A phenylalanine on a helix of the target, a nucleotidyltransferase domain-containing protein from Eggerthellaceae, offered its ring to an 82-residue minibinder. Structures and binding outcomes were all computed by prediction, with nothing measured in the laboratory.

Target: MQGNRFQGKGAAMTNADDIGKALAEIAPRYGIAKAFLFGSYARGEQTESSDIDLVIDLERPLGFKRSELYEALESRLGHKVDLVFGAGQLYAPVRERFDVDKVVVYAT

Starting binder: MTLEEIKAEALKTYDRWKKILSRKIEKFEKYAEEGGLSKEDLKNDSNYKDVEMLLDFFIAVKNGKEISKELEEFIFEFKNFQ

The predicted pose of the binder on its target:
């Protein structure tokens, strides 16, 4: 098979740097002060089906507009995102894992 | 925002928020399973309860149901909706 076989050679896996670039583009519109990546993407263990797990610290409330942030990030990154607005809103057992894994990917 | 303004926004954004909140419930359930935690432990988690209450609000508004006093108080005090 010649000519049109894309053996995965050009499809770089989305990584923390890509996520940081997306946030730098999007975050100012939403008053994001800081964002932490955690989970498989922070550990470099992500697959194509992995959710991008982020803790977002806001400097101002978003309310219903949080759904717009989900859409903006998912559209820009091509993967589902799971956003937690402040580490205190993580499921308690996950919080220790978050503290070990977290990577700052955006800060003002 | 008044309750009626909040309800109007909830209707406009219902499909998006139902999807988001349903995925969050699934994510909580996955985390609990991975940690070997019971359904009772999950149901007692305050952040899980908040997601359930928020989903209940969206569903009640979508279905034209009366918003209970408890649910009304929740939605006005829910810090992530500020």
């Amino acid at each position: 098979m010649q000519g049109n076989r894309f053996q995965g050679k050009g499809a770089a896996m989305t990584n923390a740097d890509d996520i940081g670039k997306a946030l730098a583009e999007i975050a100012p519109r939403y008053g994001i002060a800081k964002a932490f990546l955690f989970g498989s993407y922070a550990r470099g263990e992500q697959t194509e089906s992995s959710d991008i797990d982020l803790v977002i610290d806001l400097e101002r409330p978003l309310g219903f507009k949080r759904s717009e942030l989900y859409e903006a990030l998912e559209s820009r990154l091509g993967h589902k995102v799971d956003l937690v607005f402040g580490a205190g809103q993580l499921y308690a057992p996950v919080r220790e894992r978050f503290d070990v894994d977290k990577v700052v990917v955006y800060a003002t | 925002m008044t309750l009626e303004e909040i309800k109007a926004e909830a209707l406009k954004t219902y499909d998006r928020w139902k999807k988001i909140l349903s995925r969050k419930i699934e994510k909580f359930e996955k985390y609990a399973e991975e940690g070997g935690l019971s359904k009772e432990d999950l149901k007692n988690d305050s952040n899980y309860k908040d997601v359930e209450m928020l989903l209940d609000f969206f569903i009640a508004v979508k279905n034209g149901k009366e918003i209970s006093k408890e649910l009304e108080e929740f939605i006005f005090e829910f810090k992530n909706f500020q």

That ring, target F64, met binder I6, E9, A10, W17 and F58. Further along the binder's first helix, R16, R23, K24 and K27 paired with target carboxylates. Binder F28, Y31, A32, L37, L42 and D45 gathered around a second ring, target Y91. Each variant was compared with the template, the best design so far.

## I20V+Q82M

This variant was a weaker predicted binder than the starting template. The smaller valine in the first helix kept target Y70 but lost S67. Terminal M82 gained a backbone hydrogen bond with target L62 and contact with G63, while binder N80 lost its bond to target R66. These losses may have outweighed the gains.

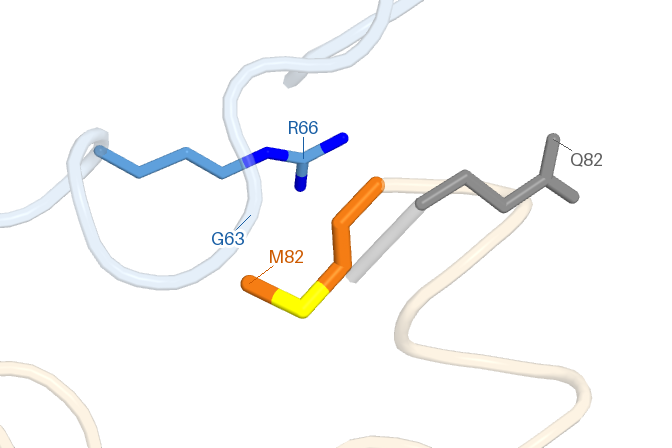
Q82M near target G63 and R66, with the old binder overlaid on the new pose (old side chain gray, new orange, target blue). Dashes in these pictures mark polar contacts in a single prediction; only those that persist from model to model count as bonds in the text.

## Y31Q+Q82P

The modelled grip tightened, and this variant became the template. Glutamine kept tyrosine's contacts with target Y91 and V94, while proline only grazed the target. Binder F78 reached target F64, and the backbone bond to target R66 passed from N80 to F81, although binder E34 lost its salt bridge. Proline may have settled the tail, but neither change was tested alone.

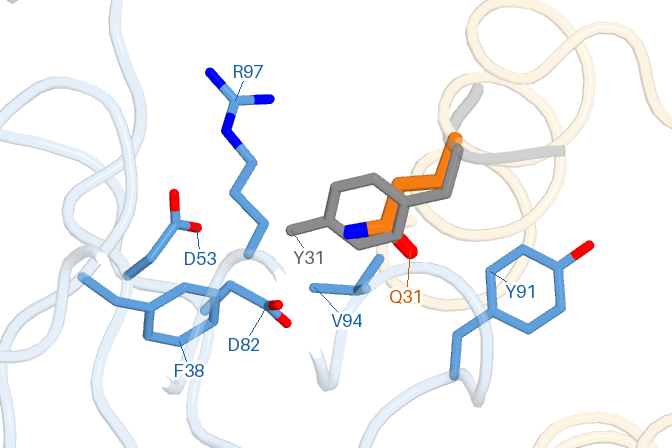
Y31Q beside target Y91, V94 and R97.

## I20T+L42V

These changes appeared to compromise predicted binding severely. T20, like valine earlier, touched target Y70 without S67, and V42 in the second helix lost target Y91. Binder W17 and D45 also lost hydrogen bonds to the target backbone. Both shorter side chains probably left gaps.

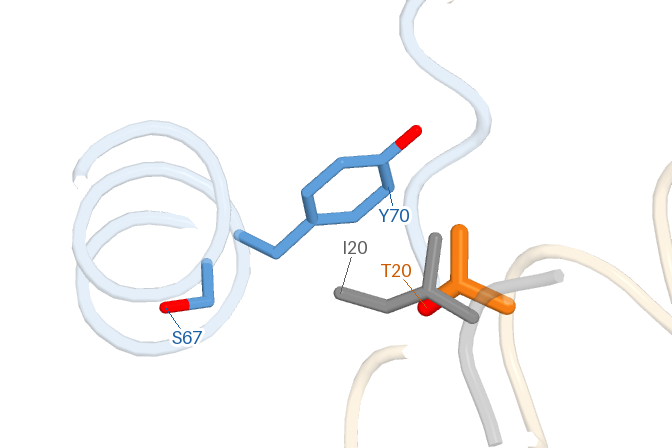
I20T beside target S67 and Y70.

## E9Q+K27R

Predicted binding worsened. Q9 still lay against target F64, and R27 added a salt bridge with target D82 to those with D51 and D53. However, binder F78 left target F64, and N47 and F81 lost hydrogen bonds. The extra charge pair apparently did not compensate.

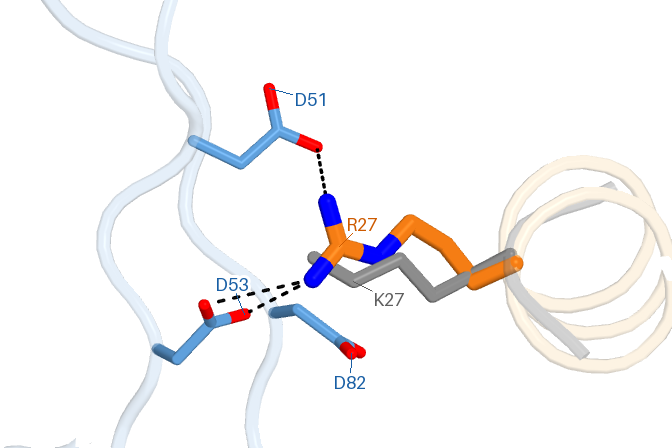
K27R among target D51, D53 and D82.

## K27E+L42F

This binder was predicted to rank far below the template. E27 lost the salt bridges with target D51 and D53, plausibly through repulsion between carboxylates. F42 lost target Y91, as valine had, suggesting that leucine's shape mattered more than bulk.

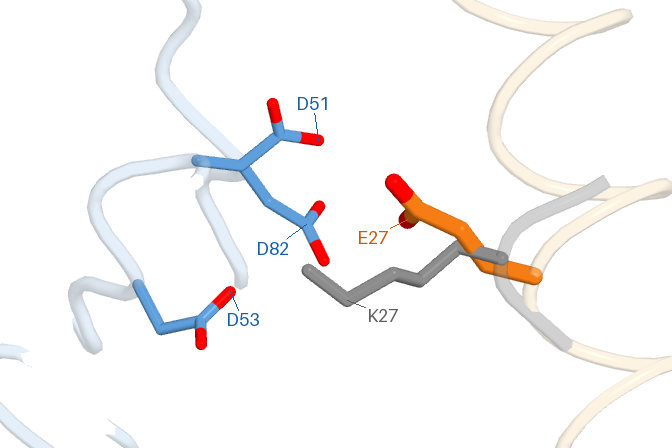
K27E near target D51, D53 and D82.

## Q31M+D45N

The result was a much weaker predicted binder. M31 retained target Y91 and V94. In the binder's loop, N45 stayed against target Y91 but lacked aspartate's hydrogen bond to the A92 backbone. Binder A32 and L37 also lost contacts, hinting at a wider disturbance of this patch.

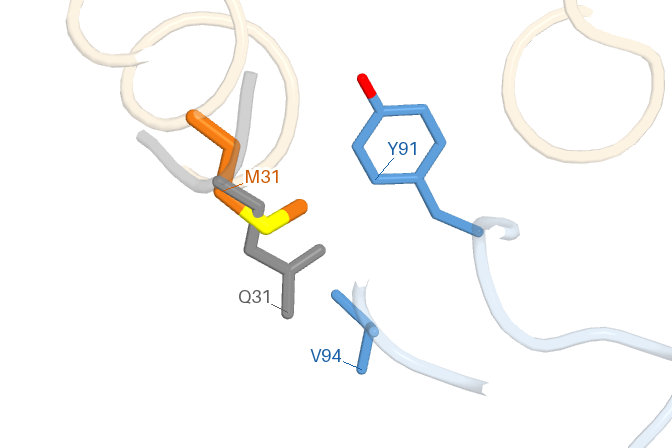
Q31M beside target Y91 and V94.

## E9M+N80E

The computed grip loosened. M9 preserved contact with target F64, and E80 in the fourth helix, where asparagine had scarcely touched the target, formed a salt bridge with R66. Binder F78 again left target F64, a possible reason for the decline.

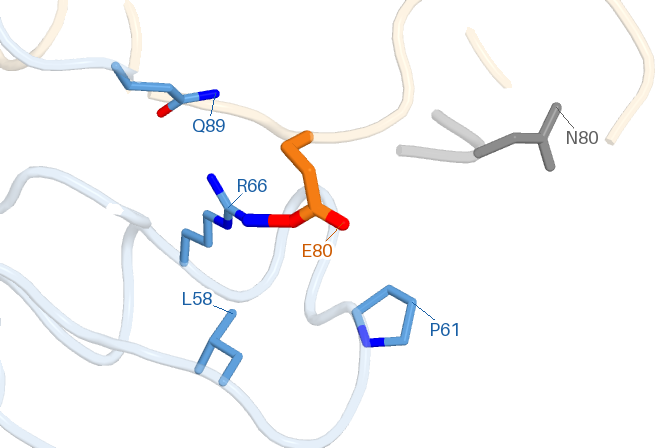
N80E near target P61, R66 and Q89, with the old binder overlaid on the new pose.

## Q31Y+F81Y

This pair appeared to weaken binding in the model. Restoring Y31 kept the same neighbors and recovered the bridge from binder E34 to target R97. Y81 still touched target Q89, while the backbone bond to target R66 moved to P82. The contacts did not explain the decline.

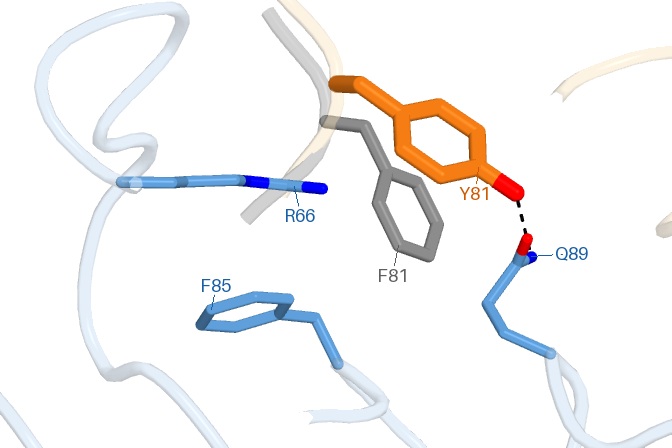
F81Y near target R66, F85 and Q89.

## R23N+D45Y

Predicted binding worsened sharply, and the model could not place the binder reliably. R23 had paired with target E74, and D45 had bonded to the target A92 backbone. Losing charged groups at both patches may have been responsible, but no new contacts could be read.

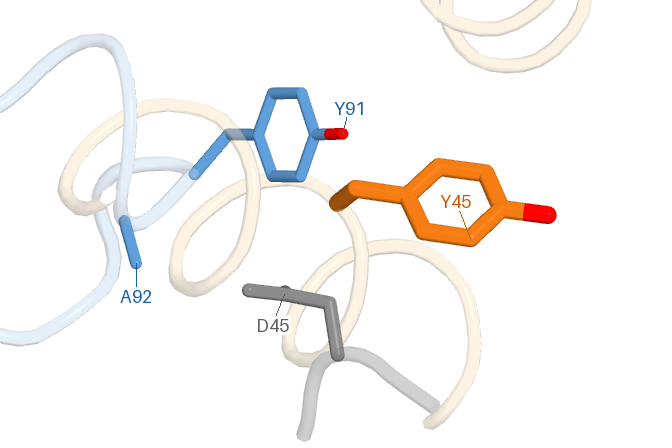
D45Y near target Y91 and A92, with the variant overlaid on the earlier pose.

## Q31N+A32L

This design was expected to bind far less well than the template. The shorter N31 lost target Y91 and merely brushed V94, while L32 lost alanine's contact with that tyrosine. Binder D45 also lost its hydrogen bond. Weaker enclosure of the ring was a plausible cause.

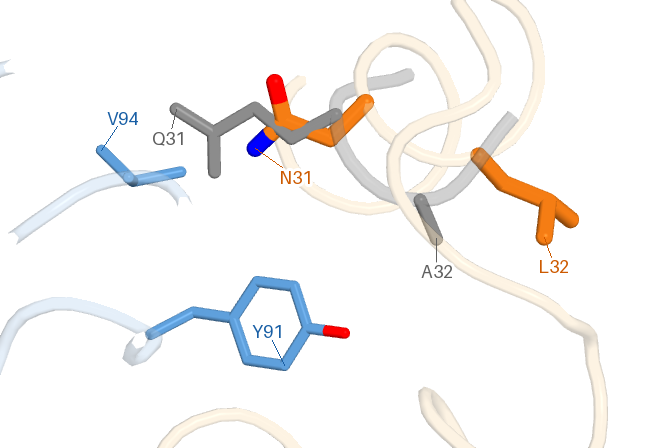
Q31N+A32L near target Y91 and V94.

## K79M+F81S

This variant was a stronger predicted binder and became the template. In the fourth helix, M79 added target G63 to lysine's contact with F64, and its uncharged side chain probably suited that surface. S81 gave up target Q89 but kept the backbone bond to R66. The gain, attributable only to the pair, came despite D45 losing its hydrogen bond.

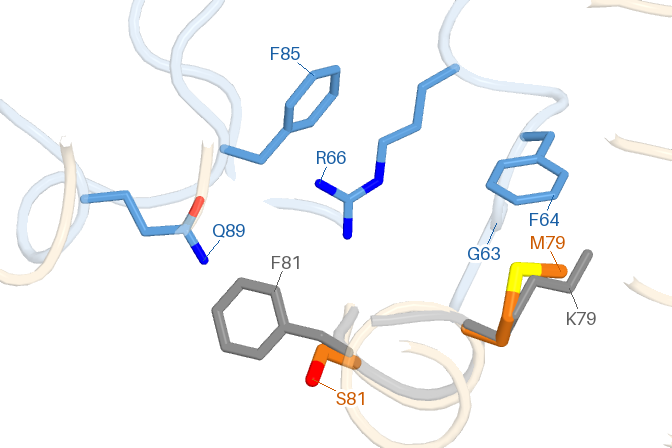
K79M+F81S near target G63, F64, R66 and Q89.

## W17M+P82Q

The modelled grip neither tightened nor loosened, so the template stayed. M17 kept tryptophan's packing against target F64, R66 and S67 without its hydrogen bond. Q82 exchanged contacts with target L58 and R60 for bonds to L62, G63, R66 and Q89. Gains and losses may have balanced.

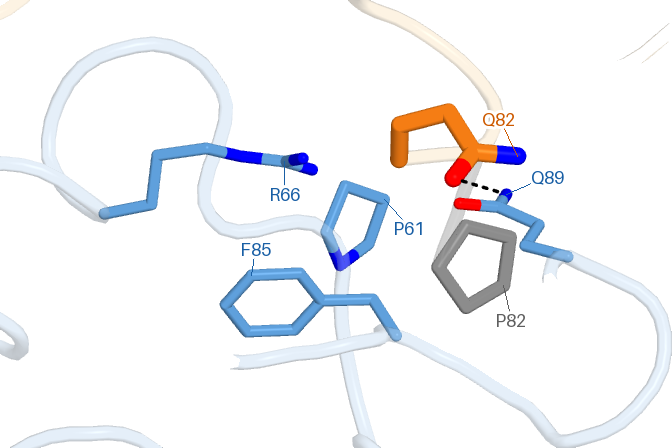
P82Q near target P61, R66 and Q89, with the old binder overlaid on the new pose.

## T13K+A32I

These changes appeared neutral for predicted binding. Where threonine had grazed target F64, K13 lay against it and paired with E68. I32 and binder L42 lost target Y91, and binder R23 switched from target E74 to D51. Improvement around one ring possibly offset losses around the other.

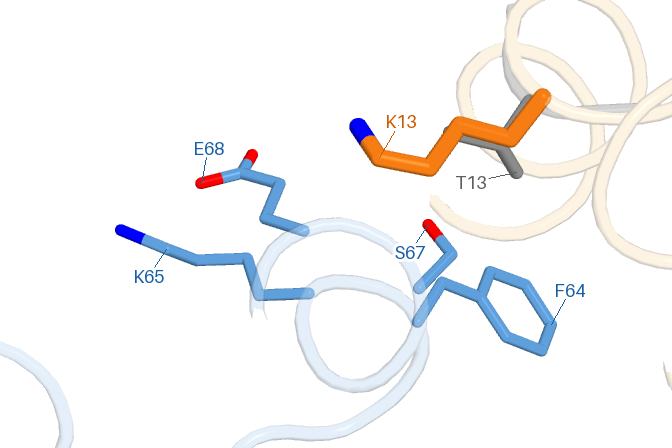
T13K near target F64, S67 and E68.

## I20P+R23L

Predicted binding fell steeply. P20 kept target Y70 but lost S67, and L23 could not replace arginine's salt bridge with target E74. Proline, lacking a backbone amide hydrogen, may also have distorted the first helix.

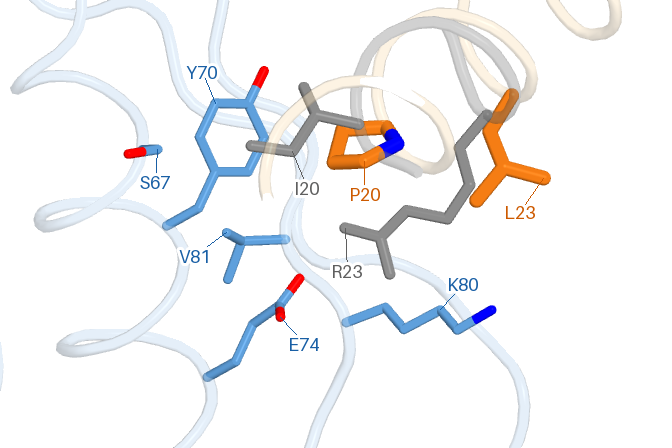
I20P+R23L near target S67, Y70, E74 and K80.

## W17Y+F58L

The prediction placed this binder alongside the template, which was retained. Y17 kept target F64 and S67 but lost R66 and the hydrogen bond, while binder T13 gained a bond to target S67. Binder L58, in the third helix, still met target F64, suggesting that a smaller hydrophobic group could serve.

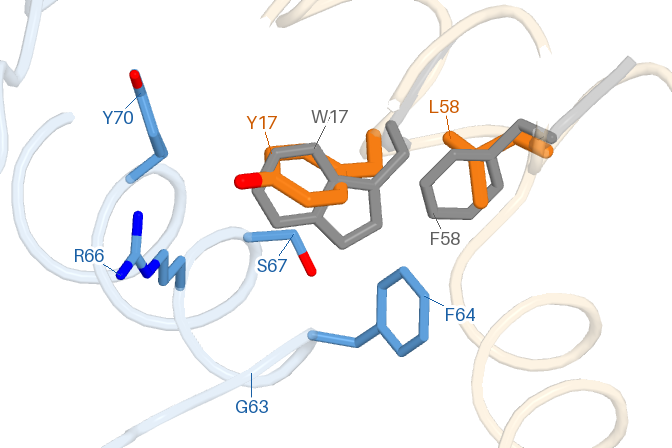
W17Y+F58L around target F64, R66 and S67.

## T13S+Q31A

This variant was comparable to the template in predicted binding and did not replace it. S13, like threonine, made only glancing contact. A31 lost target V94 but kept Y91, apparently the more important partner.

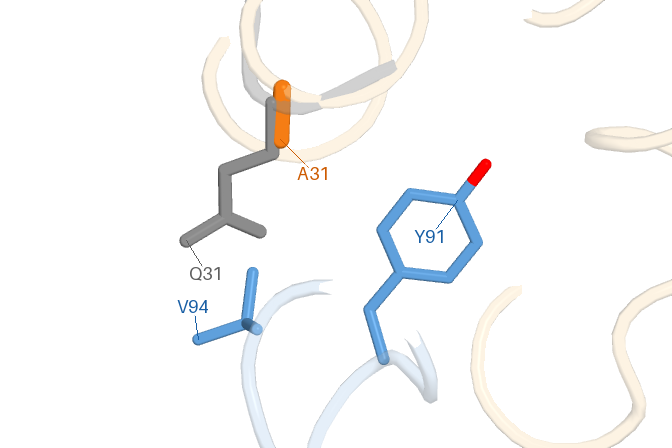
Q31A beside target Y91 and V94.

## What the predictions favored

The best design carried Y31Q+Q82P+K79M+F81S. It was predicted to bind better than the start, with a confidently modelled interface.

Final binder: MTLEEIKAEALKTYDRWKKILSRKIEKFEKQAEEGGLSKEDLKNDSNYKDVEMLLDFFIAVKNGKEISKELEEFIFEFMNSP

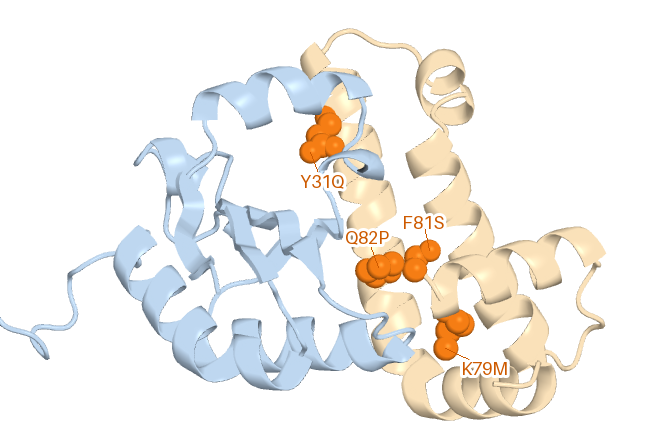
The final complex, with the target pale blue, the binder pale orange and the changed side chains as orange spheres.

The predictions favored enclosing both target rings, although paired changes left individual contributions uncertain. Target F64 was served by hydrophobic side chains at binder positions 6, 17, 58, 78 and 79, with some latitude at 17 and 58. Target Y91 was served by F28, A32, L37, L42 and D45, with glutamine or alanine at 31.

Between the rings, the predictions favored isoleucine at binder position 20, spanning target S67 and Y70, and basic residues at 16, 23, 24 and 27 facing the target's carboxylates. They disfavored variants that shortened position 20, removed the positive charge at 23 or 27, or replaced L42 or D45. Added salt bridges alone were no guarantee of better predicted binding, especially where packing around either ring was lost.